# Reading replacements in a nanobody against a bacterial S4 domain protein

The target is a bacterial RNA-binding S4 domain-containing protein, or possibly one domain of it.

Target sequence: MAKVFQLAREDIRLDALLKEAGIASSGGEAKHLIQSGQVRVDGAVELRRSTRLGPGMTVRVGPHELRLAGPPASPTP

Starting nanobody, numbered sequentially and not by an antibody scheme: QVQLVESGGGLVQAEGSLRLSCLVSGDTFSDSYLGWYRQAPGKQREFVARINPNGGTNYADSVRGRFTISKDNSKKTLYLQMGSLQPEDTAVYYCRLGSDRSYWGQGTQVTVSS

Predicted structure:
């Protein structure tokens, strides 16, 4: 079953997502997971750690699956 | 800087069709995750469709089989072909570009009357 990751803003970097979800313990580990081809975004391997992910996107790393939920109706700035 | 401009919205009768376009200015288009979202009055913005950099597509269950996302890299334009439209598809439709930054358009209104 996919875990829901609640976005605090409209997006998150892929490497930050792995750290905040507890899949990677450091930026270096996140980079390694990503650049070794272990991370899929919407079913496609993503090698770019800085890719910005938004609502409705899914991320898979090994047995982990995350679905990104957008923030509730965005406040006006 | 990247800017996104949606067009093609309007009023259409149920079971009708519309094609939305999103023109992207900038040079990140072909390597980006491109998508459509929608927001009906009083509801949260919801995912509609996405095309990833290598051409793979994903759809929300509510639109699968009725909507088709596509892009033209030479024109830097993202499309959403919407068929079999229902009143429940009424919303403001936004395009999104995701690269090392996230960009959103201003939105285009789609209204489906019964």
């Amino acid at each position: 079953m996919a875990k829901v990751f609640q976005l605090a803003r409209e997006d998150i970097r892929l490497d930050a997502l792995l750290k905040e979800a507890g899949i990677a313990s450091s930026g270096g580990e996140a980079k390694h997971l990503i650049q070794s081809g272990q991370v899929r975004v919407d079913g496609a391997v993503e090698l770019r750690r800085s890719t910005r992910l938004g609502p409705g996107m899914t991320v898979r790393v090994g047995p982990h699956e995350l679905r990104l939920a957008g923030p509730p109706a965005s406040p006006t700035p | 800087q990247v800017q996104l401009v949606e067009s093609g919205g309007g009023l259409v009768q149920a079971e009708g069709s519309l094609r939305l376009s999103c023109l992207v200015s900038g040079d990140t288009f072909s390597d980006s995750y491109l998508g459509w979202y929608r927001q009906a009055p009083g509801k949260q913005r919801e995912f509609v469709a996405r095309i990833n950099p290598n051409g793979g597509t994903n759809y929300a269950d509510s639109v699968r089989g009725r909507f088709t996302i596509s892009k033209d890299n030479s024109k830097k334009t993202l499309y959403l072909q919407m068929g079999s439209l229902q009143p429940e598809d009424t919303a403001v439709y936004y395009c999104r570009l995701g690269s090392d930054r996230s960009y959103w358009g201003q939105g285009t209104q789609v209204t489906v009357s019964s």

All the structures and binding outcomes described here come from computation, and none has been measured.

## Trial 1: R101G

R101G is predicted to be tolerated, performing about as well as the starting design. It removes a long, positively charged side chain from CDR3, the binder's third variable loop, and gives the backbone more freedom. Neither version has a reliable modelled position on the target, so there are no contacts to compare. A tie is not carried forward, and the starting design remains the running best.

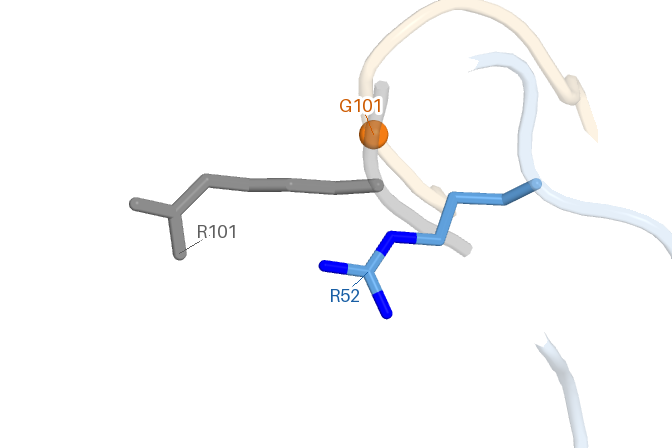
R101G is shown with target Arg52, with the old side chain in gray, the new one in orange and the target's residues in blue. The close-ups each come from a single predicted structure, whose polar contacts are dashed; a bond that most other predictions lack is treated as absent in the text.

## Trial 2: R96T

With R96T, also in CDR3, predicted affinity is lower. Threonine is short, branched and neutral, so it lacks both the reach and the charge of arginine. Either loss could matter, but the placement of both binders is too uncertain to say. The binder keeps Arg96.

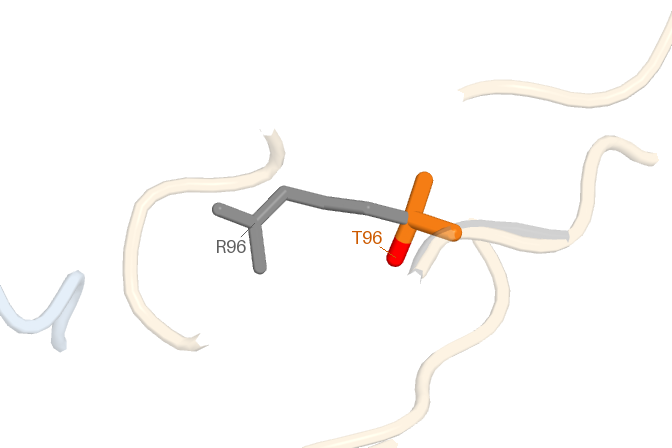
R96T is shown with the old binder laid onto the new pose, and no target residue is near enough to be drawn.

## Trial 3: Y33R

Y33R, in CDR1, is disfavored by the calculation and is dropped. A flat aromatic ring bearing a hydroxyl gives way to a flexible, positively charged chain. Because this is the only replacement, tyrosine appears to suit the position better than arginine, although neither complex is defined well enough to show why.

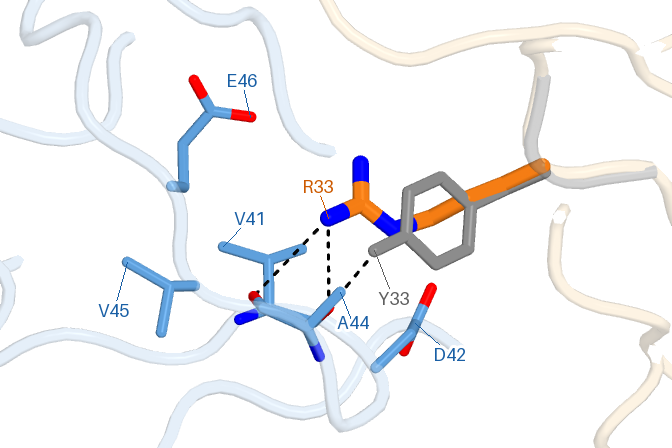
Y33R is shown with target Val41, Asp42, Ala44, Val45 and Glu46, with the old binder laid onto the new pose.

## Trial 4: N58R

N58R leaves predicted affinity about where it was. This CDR2 replacement trades a small neutral amide for a long cation that could in principle pair with an acidic residue. The binder still finds no settled position on the target, and it keeps Asn58.

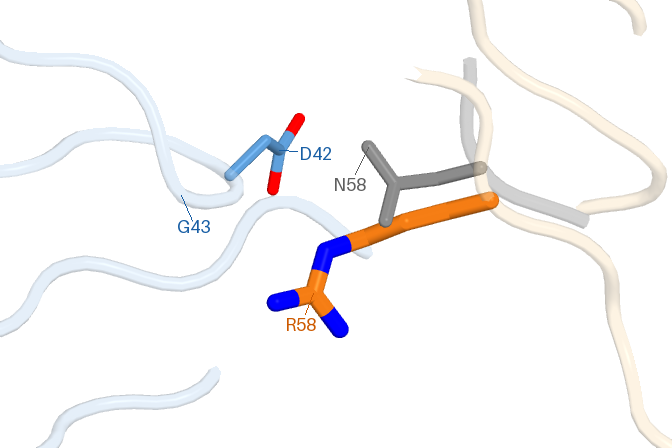
N58R is drawn alongside target Asp42 and Gly43.

## Trial 5: N58Y

N58Y is computed to be neutral. Tyrosine offers a broad ring for packing at the same CDR2 position, yet the complex remains poorly defined. Neither added charge nor added aromatic surface here is enough to improve the starting design, which stays the running best.

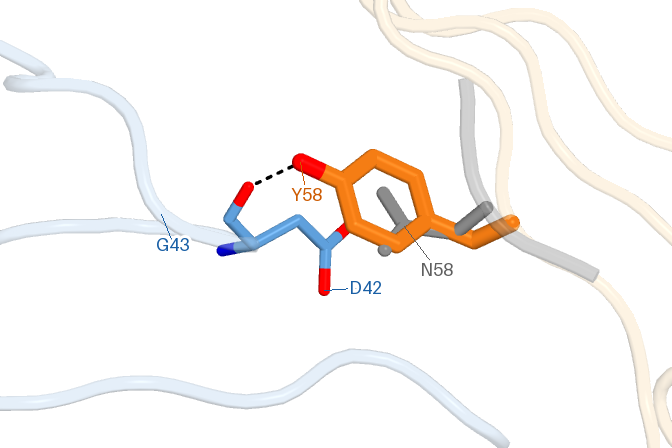
N58Y is drawn alongside target Asp42 and Gly43.

## Trial 6: N54R

The calculation is largely indifferent to N54R. Another CDR2 asparagine becomes longer and positively charged, with no dependable binding arrangement before or after. The replacement is not kept.

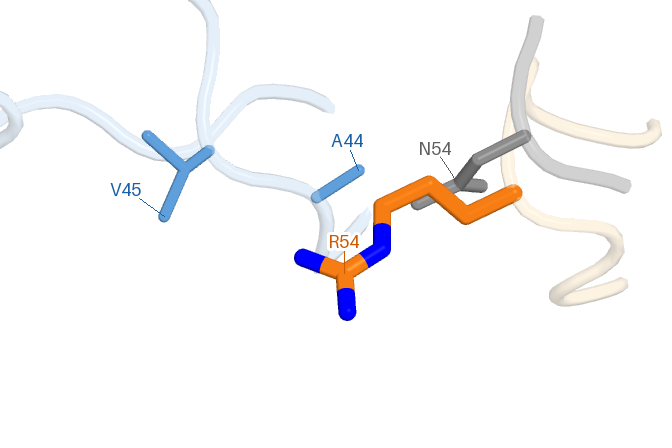
N54R appears with target Ala44 and Val45.

## Trial 7: Y33N/G98P/D100G

Y33N/G98P/D100G is a poorer predicted binder than the running best. CDR1 loses an aromatic ring, while CDR3 is stiffened by proline at one point and loses an acid to flexible glycine at another. With three replacements and no trustworthy contacts, the loss cannot be assigned to any one of them. All are discarded.

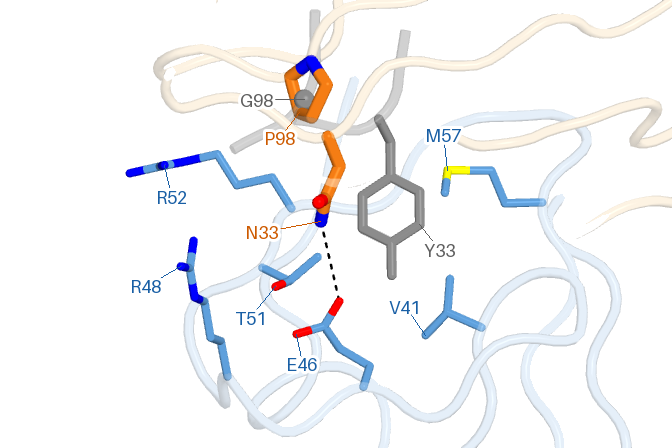
Y33N/G98P is shown with target Val41, Glu46, Arg48, Thr51, Arg52 and Met57.

## Trial 8: R50F/N58F/G98P

R50F/N58F/G98P is computed to be unfavorable and is not kept. Two polar CDR2 side chains become hydrophobic rings, and proline again restricts the CDR3 backbone. G98P is shared with the previous trial, which makes it a suspect, but neither trial isolates it. The uncertain structures offer no explanation, and the result is no verdict on either ring alone.

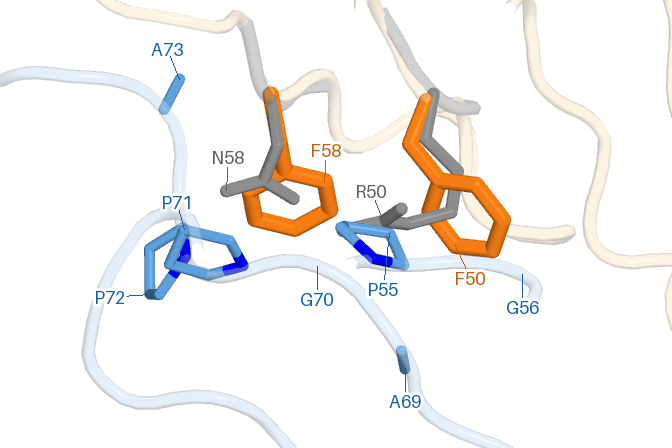
R50F/N58F is shown with target Pro55, Gly56 and the stretch from Ala69 to Ala73, with the old binder laid onto the new pose.

## Trial 9: Y33F/N52V/S102R

Y33F/N52V/S102R is predicted to be damaging. It removes a hydroxyl from CDR1, exchanges an amide for a hydrophobic branch in CDR2 and adds positive charge to CDR3. Lost hydrogen bonding is one possible cause, but no reliable interface is available to check it against. The running best is unchanged.

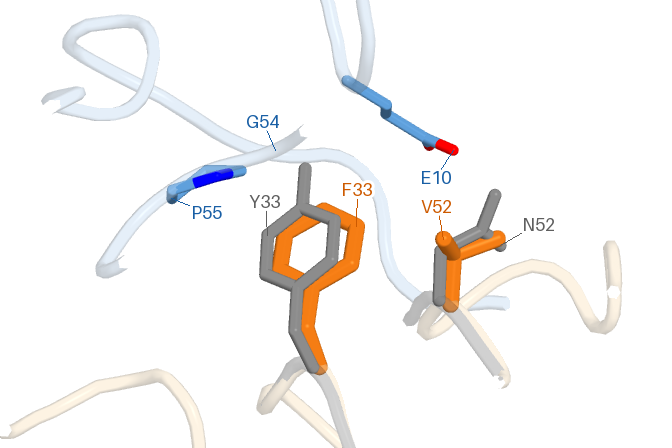
Y33F/N52V is shown with target Glu10, Gly54 and Pro55, with the old binder laid onto the new pose.

## Trial 10: R50K/R96S/D100S

Predicted affinity is lower for R50K/R96S/D100S. Lysine preserves the positive charge in CDR2, while two charged CDR3 residues shrink to serine. The result agrees with trial 2 in suggesting that binder Arg96 is useful, though the other replacements may contribute and the contacts remain unresolved. None is carried forward.

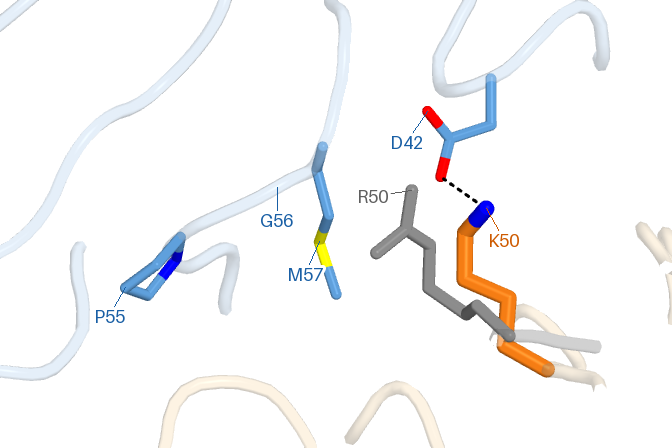
R50K is drawn with target Asp42, Pro55, Gly56 and Met57.

## Trial 11: D100E

D100E is predicted to be tolerated, without a gain. Glutamate keeps the negative charge in CDR3 and extends it by one methylene group. The binder's position on the target is still in doubt, and it retains Asp100.

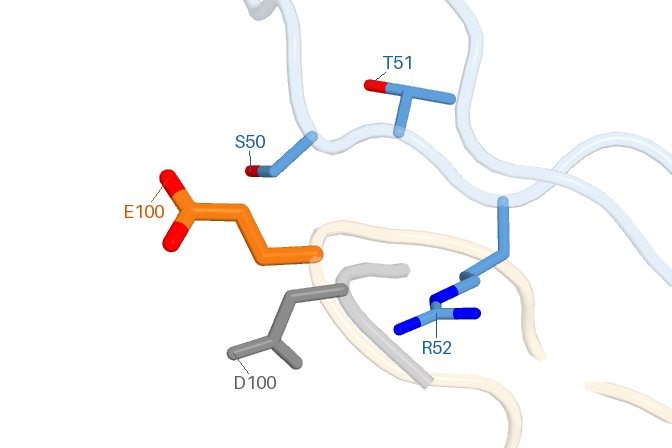
D100E appears with target Ser50, Thr51 and Arg52.

## Trial 12: R50Y

R50Y is predicted to be strongly advantageous and becomes the running best. With arginine at this CDR2 position the binder has no dependable placement. With tyrosine the complex is well defined, and the new ring rests against target Met57, in a strand. Methionine's flexible, sulfur-containing side chain is a good partner for aromatic rings, so this patch plausibly suits tyrosine better than a charged group. Phenylalanine came with other replacements in trial 8, so the roles of ring and hydroxyl cannot be separated.

Other contacts can now be read too. Binder Tyr33 lies against target Val41, Thr51 and Met57 and hydrogen bonds to target Glu46, so the two tyrosines share the same methionine.

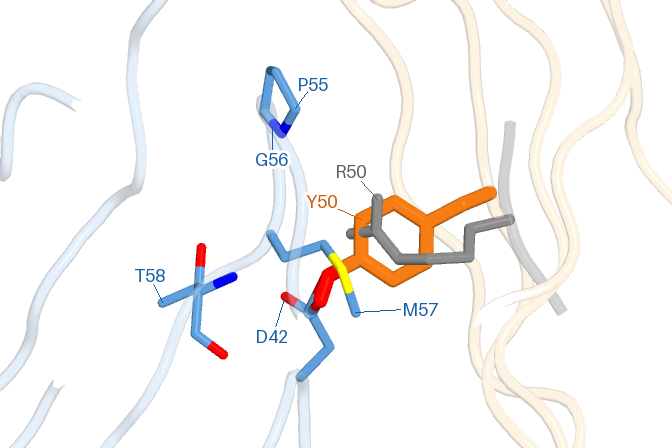
R50Y is shown with target Asp42, Pro55, Gly56, Met57 and Thr58.

## Trial 13: N52R/S99N/S102V

N52R/S99N/S102V is computed to be about level with the running best, which now carries Tyr50. In CDR2, binder Arg52 preserves the asparagine's hydrogen bond to the backbone of target Asp42 and its contact with Ala44, and adds packing against Asp42. Binder residue 99 keeps its backbone-to-backbone hydrogen bond with target Arg52, a type of bond that does not involve the side chain.

Binder Val102 gives up the serine's hydrogen bond to target Asp11 and instead leans on target Asp11 and Arg52. Elsewhere, binder Gln44 meets target Ala73, and binder Asp100 gains a backbone hydrogen bond to target Arg52. New contacts need not add up to higher predicted affinity, and this set is not kept.

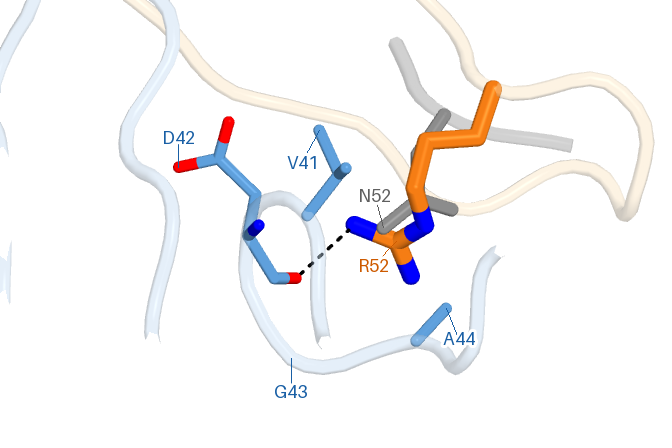
N52R is drawn with target Val41, Asp42, Gly43 and Ala44.

## Trial 14: Y33R/P53F/D100E

Y33R/P53F/D100E is a far poorer predicted binder and is discarded. In the running best, Tyr33 supplies both hydrophobic packing and the hydrogen bond to target Glu46. By contrast, binder Pro53 in CDR2 only grazes target Arg48, and binder Asp100 only brushes target Ser50 and Arg52. The variant no longer has a defined position on the target.

Losing Tyr33 is a likely contributor, since in the starting design Y33R alone is disfavored and D100E alone is tolerated. Exchanging a rigid proline for a bulky phenylalanine may add to the damage.

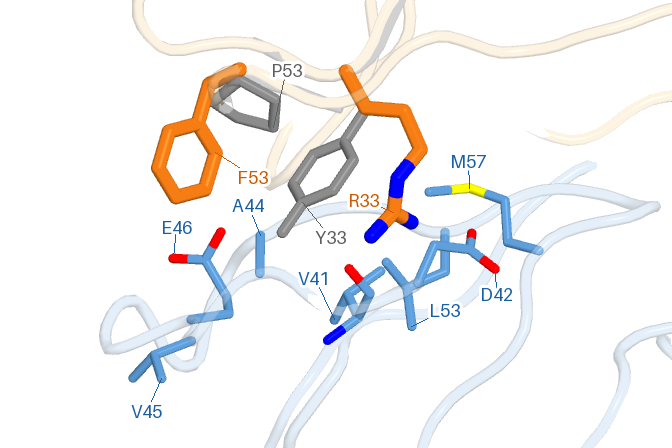
Y33R/P53F is laid onto the earlier design's pose, with target residues including Val41, Glu46, Leu53 and Met57.

## Trial 15: G98K

The calculation strongly disfavors G98K. Binder Gly98 makes only glancing contact with target Arg52, yet with lysine there the modelled complex loses its definition. The CDR3 loop may need glycine's small size or unusual backbone angles, which would also fit the poorer variants containing G98P. Repulsion between lysine and target Arg52 could be a further cost. Gly98 stays, and shows that a residue with little contact is not necessarily free to change.

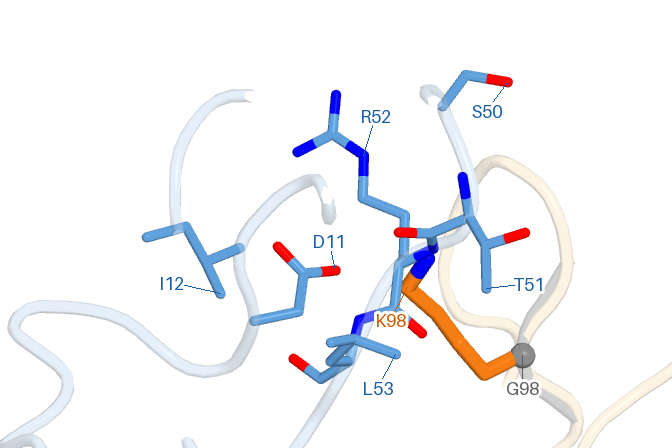
G98K is laid onto the earlier design's pose, with target Asp11, Ile12 and Ser50 through Leu53.

## Trial 16: D31A/D100I/R101F

With D31A/D100I/R101F, predicted affinity is much lower. Beforehand, binder Asp31 in CDR1 has a backbone hydrogen bond to target Arg48, while binder Asp100 and Arg101 lightly touch target Arg52. Afterward, no contact can be assigned with confidence.

Three charged residues become hydrophobic beside a polar, arginine-bearing target loop, which may spoil electrostatic complementarity or alter the shape of CDR3. The sparse original contacts do not by themselves explain so large a loss. All three replacements are dropped.

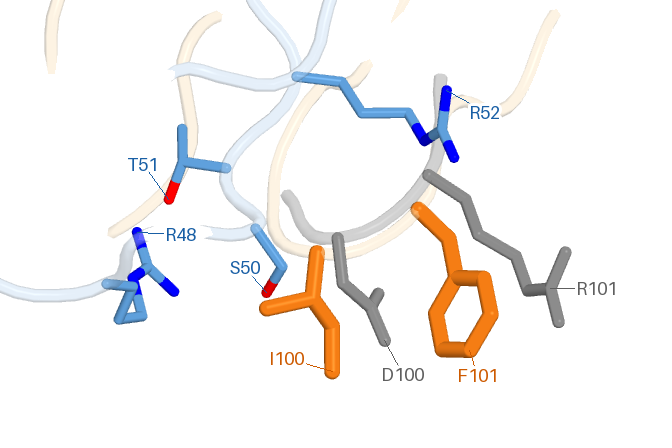
D100I/R101F is shown with target Arg48, Ser50, Thr51 and Arg52.

## Trial 17: D31Q

D31Q is predicted to be tolerated, with no clear change. Glutamine removes the negative charge but remains polar, and the backbone hydrogen bond to target Arg48 persists. The binder therefore seems not to need an acid at position 31. With nothing gained, the running best keeps Asp31.

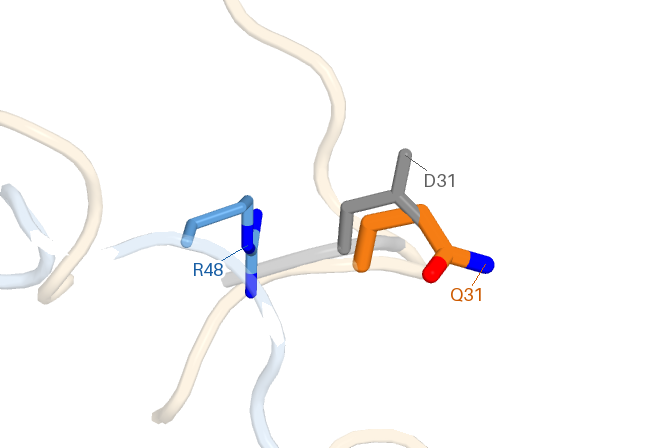
D31Q appears with target Arg48.

## Trial 18: N52R/N58T/S102V

N52R/N58T/S102V is computed to be highly favorable and becomes the running best. Binder Arg52 keeps the hydrogen bond to the backbone of target Asp42, and its packing shifts from target Ala44 to Asp42. Binder Thr58 loses the asparagine's hydrogen bond to the backbone of target Gly56 and also settles against Asp42. Binder Val102 again trades a hydrogen bond to target Asp11 for packing against target Asp11 and Arg52.

Unchanged residues gain contacts as well. Binder Tyr33 now also presses against target Glu46 and Leu53, and framework Gln44 hydrogen bonds to the backbone of target Pro71.

Trial 13 shares N52R and S102V and is neutral. The difference lies in having N58T, lacking S99N, or both, so threonine cannot take sole credit. One reasonable inference is that the combination gathers CDR2 around target Asp42 and lets the whole binder seat more closely.

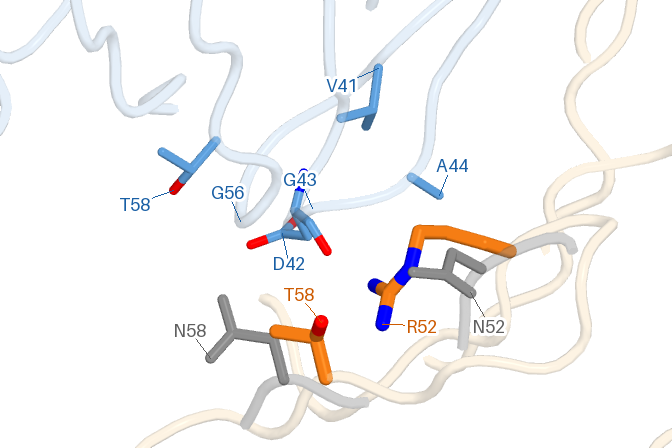
N52R/N58T is shown with target Val41 through Ala44, Gly56 and Thr58.

## Trial 19: Y33F/Y50R/G56R

Y33F/Y50R/G56R is predicted to be severely damaging and is not kept. Phenylalanine lacks the hydroxyl that lets binder Tyr33 bond to target Glu46. Arginine displaces binder Tyr50, which in the running best hydrogen bonds to target Asp42 and lies against both Asp42 and Met57. Binder Gly56, in CDR2, has no consistent target contact to lose, but gains bulk and charge.

The variant cannot be placed reliably on the target. Reversing the replacement from trial 12 is a likely cause, though the other two may share the blame.

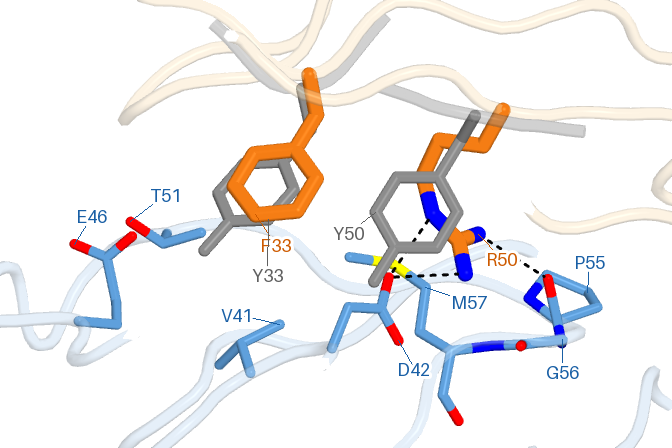
Y33F/Y50R is drawn with target residues including Val41, Asp42, Glu46, Thr51 and Met57.

## The final design

The best design overall comes from trial 18. It carries R50Y/N52R/N58T/S102V and is a far better predicted binder than the start, with a confidently modelled interface.

Final sequence: QVQLVESGGGLVQAEGSLRLSCLVSGDTFSDSYLGWYRQAPGKQREFVAYIRPNGGTTYADSVRGRFTISKDNSKKTLYLQMGSLQPEDTAVYYCRLGSDRVYWGQGTQVTVSS

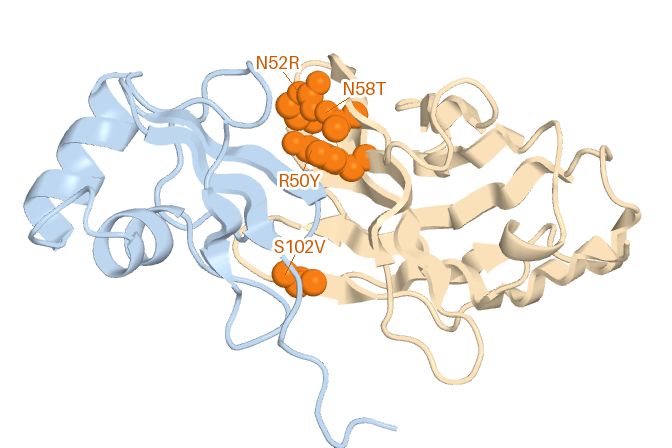
The whole final complex is shown with the target in pale blue, the binder in pale orange and the side chains that differ from the start as orange spheres.

## What this target wants from a binder

The predictions favor tyrosines at binder positions 33 and 50, where each both packs and hydrogen bonds. Both rings meet target Met57. Tyr33 also covers target Val41, Thr51 and Leu53 and bonds to Glu46, while Tyr50 bonds to target Asp42. Around this core, binder Arg52 and Thr58 against target Asp42, together with binder Val102 against target Asp11 and Arg52, are favored as a set.

CDR3 holds target Arg52 through hydrogen bonds involving backbone atoms, made by binder Arg96, Ser99 and Asp100. Here the predictions favor keeping the long arginine at 96 and glycine at 98. The framework extends the modelled interface, although no trial tests it: binder Tyr37 and Phe47 meet target Pro55, binder Gln44 reaches target Pro71 and Ala73, and binder Arg45 forms a salt bridge with target Glu10.

The predictions argue against replacing binder Tyr33, returning to arginine at 50, shortening Arg96, putting lysine at 98, or making positions 31, 100 and 101 hydrophobic together. They tolerate polar replacements at 31 and, in combination, at 99, where the contact runs through the backbone, but show no gain from them.